# Mutating a minibinder against a Roadblock/LAMTOR2 domain

The binder covered a largely hydrophobic stretch of the target's β-sheet, along with its exposed strand edges, several charged loops and parts of the flanking helices. The target was a Roadblock/LAMTOR2 domain-containing protein from Opisthokonta, and the binder was an 84-residue miniprotein. All structures and binding effects described here were computed, and none was measured.

Target sequence: MGARGIPVKSTLDNTTTVQYAGLMSQLADKARSVVRDLDPSNDLTFLRVRSKKHEIMVAPDRDFILIVIQNPTD

Starting binder: DSITIEIPYDPNNPRALVIDVDRFSVREGKQRPPILPPDAEYIFLAEEGVELTEERLEEAERALERIIRRMEEMAEEAEEEEEQ

Each step mutated the parent, meaning the best design up to that point. Target residues are labeled as such, and all others belong to the binder.

## Step 1: Arg15Lys

Arg15Lys was modeled and appeared to leave binding about the same. Neither side chain at this second-strand position made steady contact with the target. The starting design remained the parent.

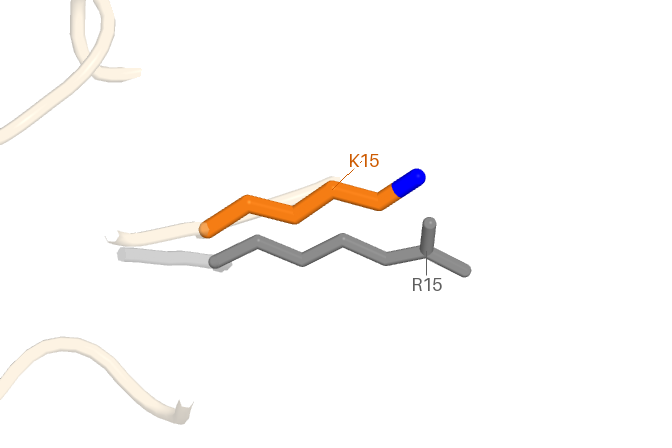
Arg15Lys, with the old side chain gray and the new one orange; target residues, blue in other close-ups, are too distant to appear. The close-ups each come from a single predicted structure, whose polar contacts are dashed; only those that persist from model to model count as bonds in the text.

## Step 2: Ile5Phe

With Ile5Phe, binding was expected to stay level with the parent. Isoleucine in the first strand rested against target Leu47, and phenylalanine also reached target Ala31. The extra reach brought no evident benefit, and the mutation was not kept.

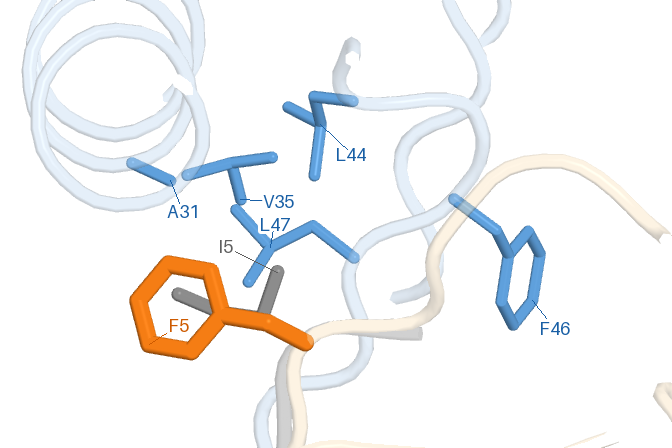
Ile5Phe beside target Ala31, Val35, Leu44, Phe46 and Leu47.

## Step 3: Glu41Tyr and Ile67Leu

The model indicated that Glu41Tyr with Ile67Leu weakened the interface. Tyrosine in the fourth strand kept the backbone pairing with target Ile69 but lost glutamate's hydrogen bond to target Thr11. Leu67, in the helix, met the same partners as isoleucine. The lost bond was a plausible cause, though neither mutation was tested alone. Both were dropped.

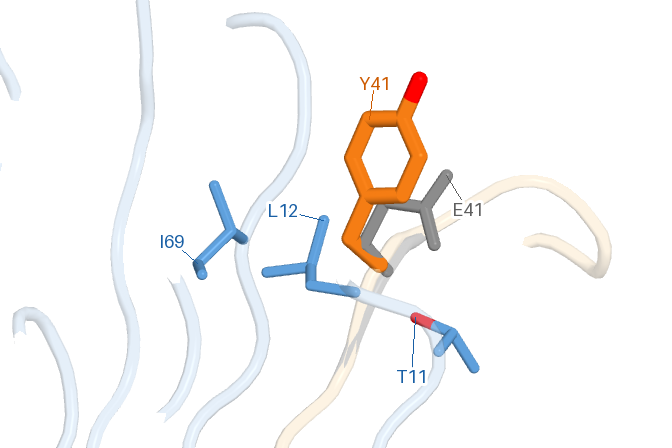
Glu41Tyr with target Thr11, Leu12 and Ile69.

## Step 4: Ile35Phe

When Ile35Phe was introduced, predicted binding was essentially unchanged. Both versions of this loop residue only grazed target Met57 and Gln70, so the larger ring found no new packing. The parent stood.

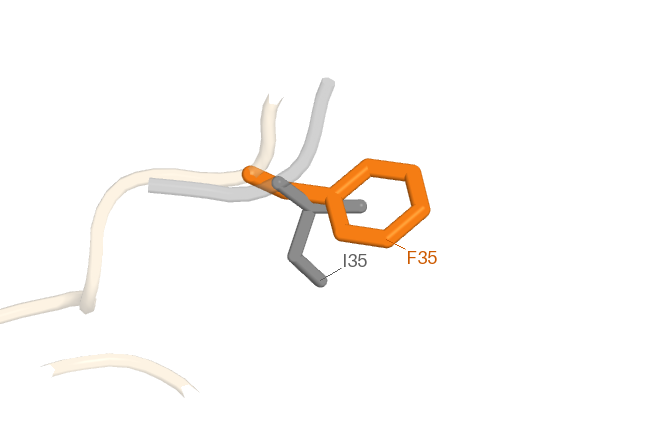
Ile35Phe, with no target residue near enough to draw.

## Step 5: Ala63Val and Ile67Pro

The binder bearing Ala63Val and Ile67Pro was predicted to engage far less tightly than the parent. In the parent's helix, Ala63 lay against target Phe64, and Ile67 against target Ala59, Asp61 and Leu66. The variant could not be placed reliably and was discarded. Proline, which lacks a backbone NH, probably disrupted the helix, although crowding by valine may have contributed.

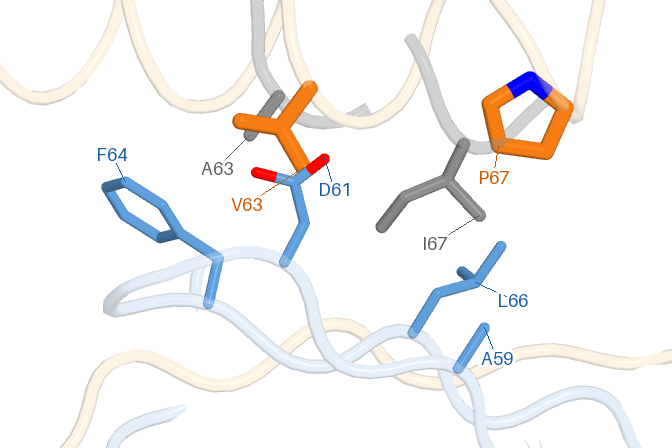
Ala63Val and Ile67Pro laid onto the parent's pose, near target Ala59, Asp61, Phe64 and Leu66.

## Step 6: Val26Met and Glu41Gln

Computed binding under Val26Met and Glu41Gln was preserved. Position 26 had no lasting target contact in either form. Gln41 retained glutamate's contacts, including the hydrogen bond to target Thr11, suggesting that hydrogen bonding mattered more here than charge. The parent was unchanged.

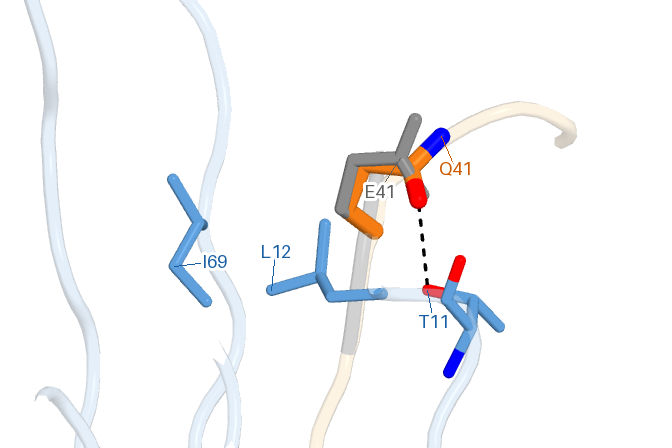
Glu41Gln with target Thr11, Leu12 and Ile69.

## Step 7: Gln31Leu

Modeled next, Gln31Leu appeared to enhance binding. The loop glutamine had no steady partner on the target, whereas leucine settled against target Phe46, probably burying more of the aromatic ring. Thr4 also gained a backbone hydrogen bond with target Arg50. This variant became the parent.

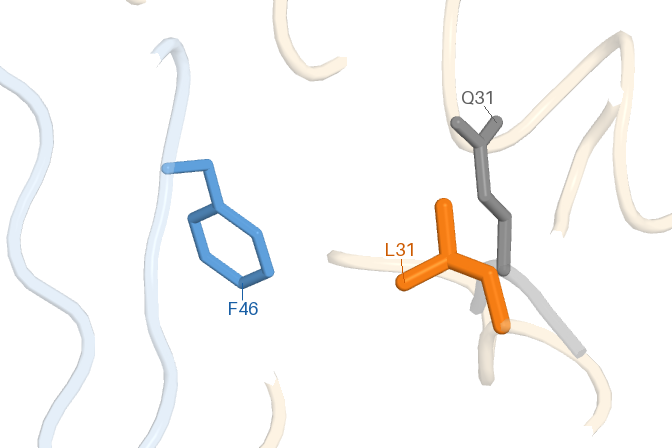
Gln31Leu beside target Phe46.

## Step 8: Glu6Tyr

With Glu6Tyr, binding was expected to fall sharply. Glu6, in the first strand, had held target Arg48 through backbone pairing, packing and a salt bridge. Tyrosine kept only the packing, and the bond between Thr4 and target Arg50 also disappeared. New hydrophobic contacts nearby apparently could not compensate, so Glu6 stayed.

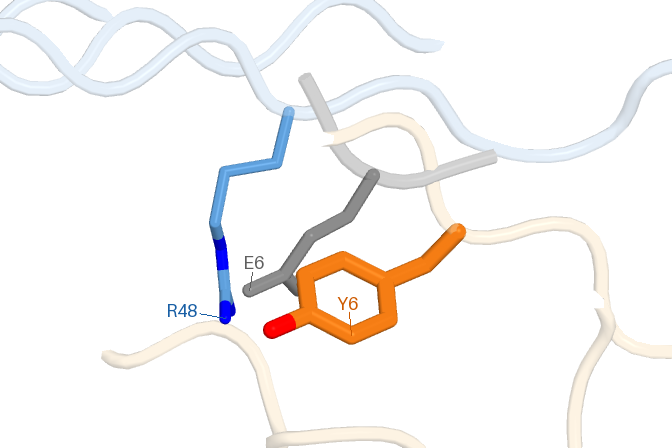
Glu6Tyr beside target Arg48.

## Step 9: Glu6Lys

According to the model, Glu6Lys greatly weakened the interface. Lysine lost all steady target contact, plausibly repelled by target Arg48. The pose shifted too, with Ile19 and Val21 replacing Thr4 as backbone partners of target Arg50. The mutation was rejected, and both substitutions at this position pointed to the salt bridge as an anchor for the strand.

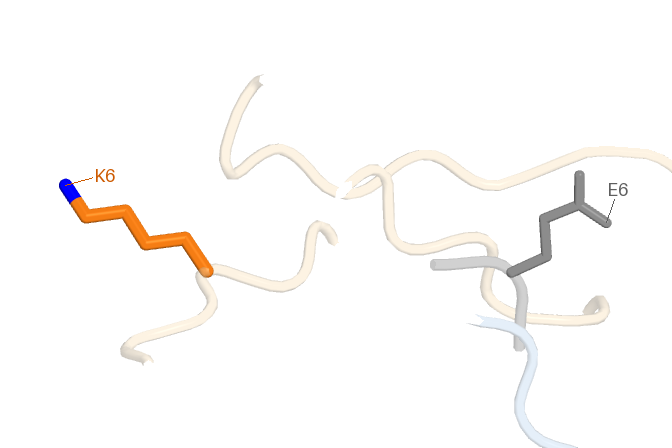
Glu6Lys, with the parent laid onto the new pose and no target residue in drawing range.

## Step 10: Leu52Glu

When Leu52Glu was introduced, predicted binding weakened. The loop leucine had brushed target Ile6, Pro7 and Val8, while glutamate made no steady contact, and Glu48 lost its backbone bond with target Arg4. A charge beside this nonpolar patch may have unsettled the loop. Leucine was retained.

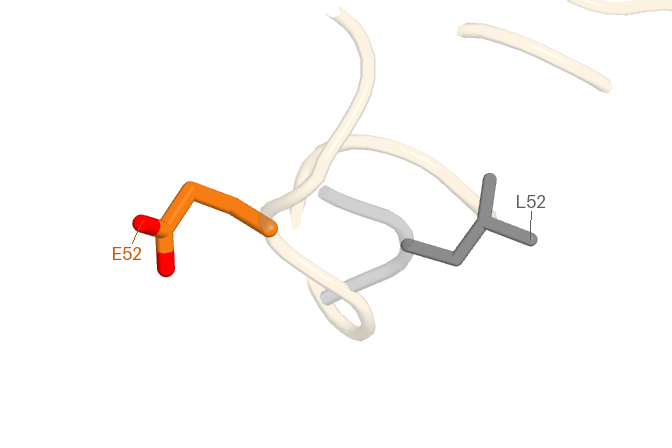
Leu52Glu, with the parent laid onto the new pose and no target residue close enough to show.

## Step 11: Asp1Ser and Phe44Ile

The binder bearing Asp1Ser and Phe44Ile engaged the target less tightly in the model. The terminal serine largely lost aspartate's contact with target Lys52. Ile44 preserved the fourth strand's backbone bonds to target Val8 and Lys9 but no longer reached target Ile65 and Leu66 as the ring had. Either loss could have mattered, and neither mutation was kept.

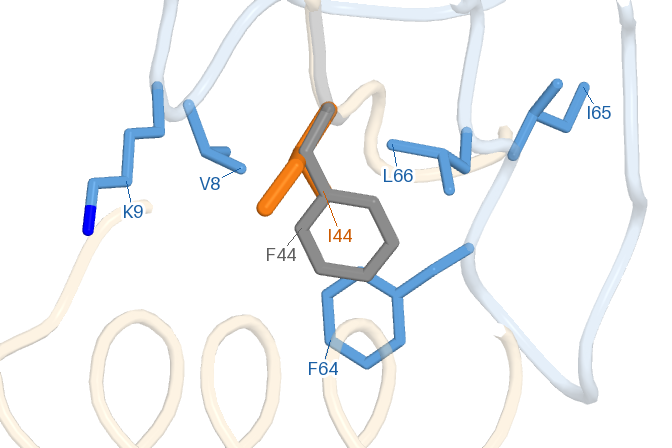
Phe44Ile among target Val8, Lys9, Phe64, Ile65 and Leu66.

## Step 12: Pro8Ala

Computed binding under Pro8Ala improved. Alanine still leaned on target Phe46 and added backbone hydrogen bonds with target Thr45 and Phe46. Replacing proline frees a backbone NH, which likely let the first strand pair further along the target's edge. Tyr9 also gained packing against target Val35 and Asn42, while losing a hydrogen bond to the latter. The mutation joined Gln31Leu in the parent.

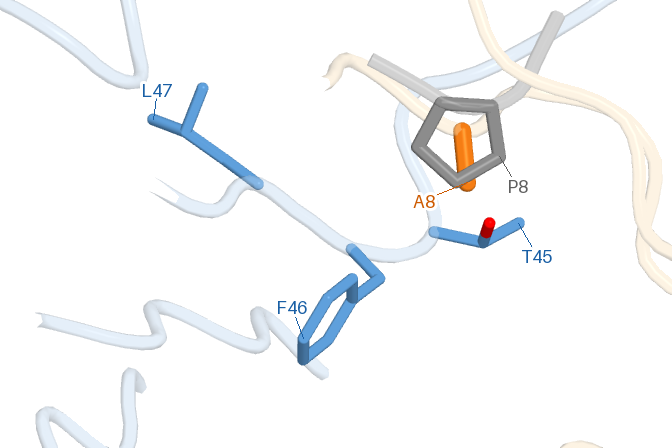
Pro8Ala alongside target Thr45, Phe46 and Leu47.

## Step 13: Leu45Pro

Leu45Pro, once modeled, appeared to impair binding. Leucine in the fourth strand had touched target Pro7, Ala21 and Ile67 and paired with the backbone of target Ile65. Proline touched only target Ile6, and Glu41 and Tyr42 also lost backbone bonds, suggesting that the strand had loosened. The parent was retained.

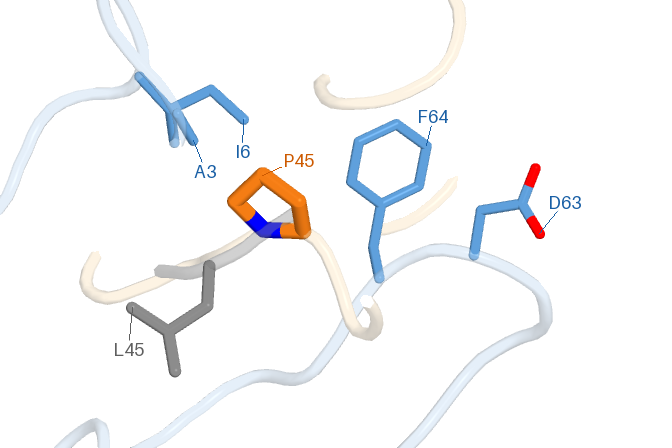
Leu45Pro, with the parent laid onto the new pose, near target Ala3, Ile6, Asp63 and Phe64.

## Step 14: Val50Ala and Ala60Gly

With Val50Ala and Ala60Gly, binding was expected to stay about level. Loop position 50 lost its contact with target Asp63, and helix position 60 now only skimmed target Phe64. New contacts, including Arg56 against that same ring, may have offset the losses. The pair was not carried forward.

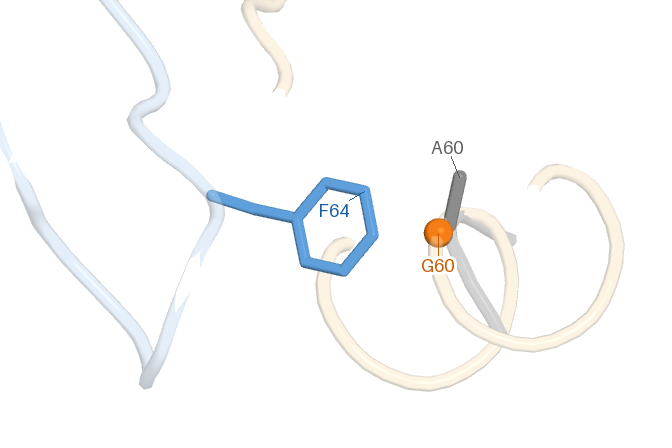
Ala60Gly beside target Phe64.

## Step 15: Ile43Ser and Phe44Gln

The model indicated that Ile43Ser with Phe44Gln severely weakened the interface. In the fourth strand, Ile43 had nestled among target Ser10, Leu12, Thr17 and Tyr20, and Phe44 among target Val8, Phe64, Ile65 and Leu66. No reliable pose emerged, probably because polar side chains could not replace this hydrophobic packing. The pair was discarded without its effects being separated.

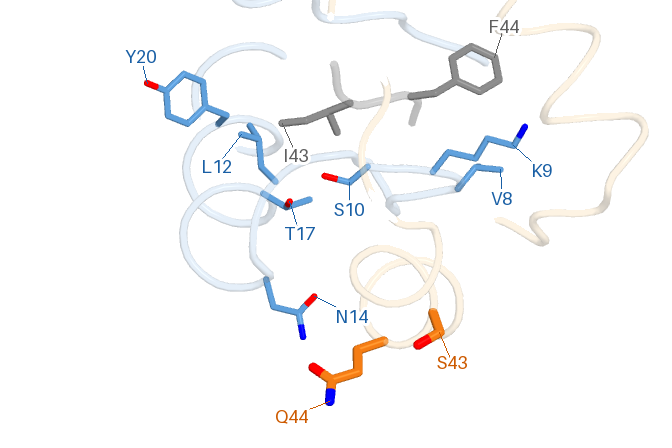
Ile43Ser and Phe44Gln laid onto the parent's pose, near target Val8, Ser10, Leu12, Thr17 and Tyr20.

## Step 16: Ser2Gly and Glu47Arg

When Ser2Gly and Glu47Arg were introduced, predicted binding improved. Position 2 remained at the fringe, near target Arg50 and Ser51. In the loop after the fourth strand, Arg47 kept the backbone bond and packing with target Asp63 while removing a close pairing of negative charges. No salt bridge appeared, so relief of repulsion was a likely explanation, though glycine may have contributed. Both mutations entered the parent.

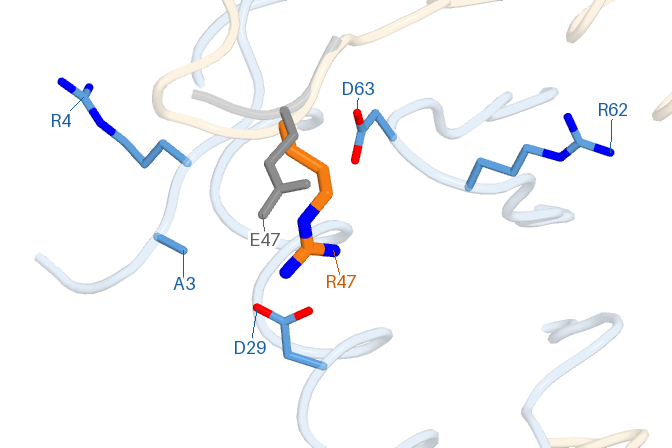
Glu47Arg with target Ala3, Arg4, Asp29, Arg62 and Asp63.

## Step 17: Pro34Ser

The binder bearing Pro34Ser was predicted to engage far less tightly than the parent. Serine traded proline's packing against target Phe46 for a hydrogen bond to target Arg48, while Pro33 lost its backbone bond to that arginine. Pro34 probably both covered the ring and stiffened the loop, and it was retained.

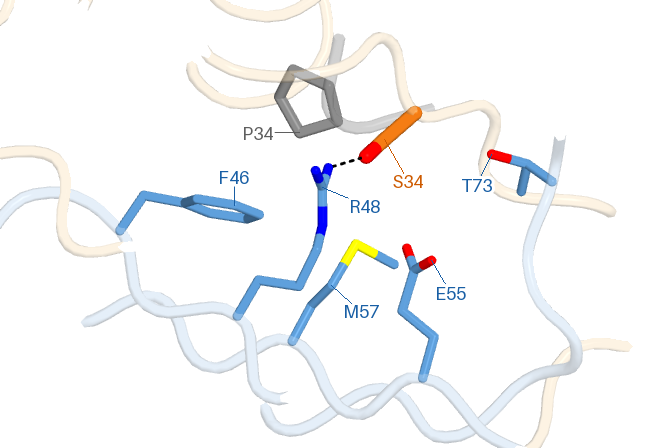
Pro34Ser near target Phe46, Arg48, Glu55 and Met57.

## The final design

The best design came from step 16 and carried Ser2Gly, Pro8Ala, Gln31Leu and Glu47Arg. Its predicted binding was far better than that of the starting design, and its interface was modeled with confidence.

Final binder: DGITIEIAYDPNNPRALVIDVDRFSVREGKLRPPILPPDAEYIFLAREGVELTEERLEEAERALERIIRRMEEMAEEAEEEEEQ

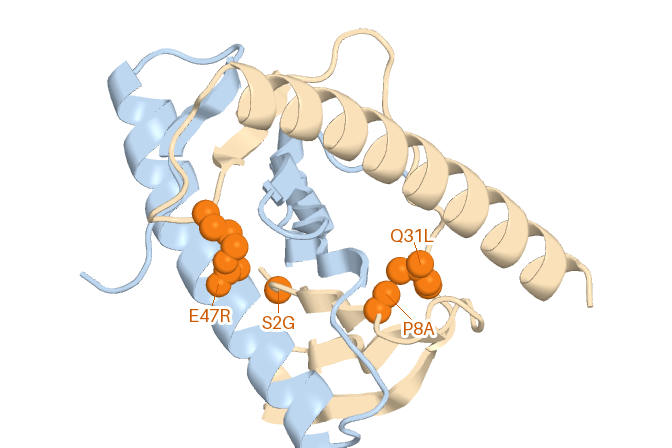
The final complex, with the target pale blue, the binder pale orange and the mutated side chains as orange spheres.

## What this target wants from a binder

The predictions favored backbone pairing through two binder strands. The first ran along target Thr45 to Arg50 and did best with an acidic residue at position 6, facing target Arg48, and a free backbone NH at position 8. The fourth lay between target Ile6 to Thr11 and target Ile65 to Ile69. It favored hydrophobic side chains at positions 43 to 45, probably an aromatic one at 44, and apparently a hydrogen-bonding glutamate or glutamine at 41.

Around these strands, the predictions favored nonpolar cover for target Phe46 from Leu31 and Pro34, a hydrophobic residue at position 52, and an intact helix over target Phe64 and Leu66. Removing the negative charge at position 47, beside target Asp63, also seemed helpful. They disfavored proline within the paired strands and probably the helix, as well as polar replacements at hydrophobic contacts. Larger aromatic side chains at positions 5 and 35 offered no predicted gain.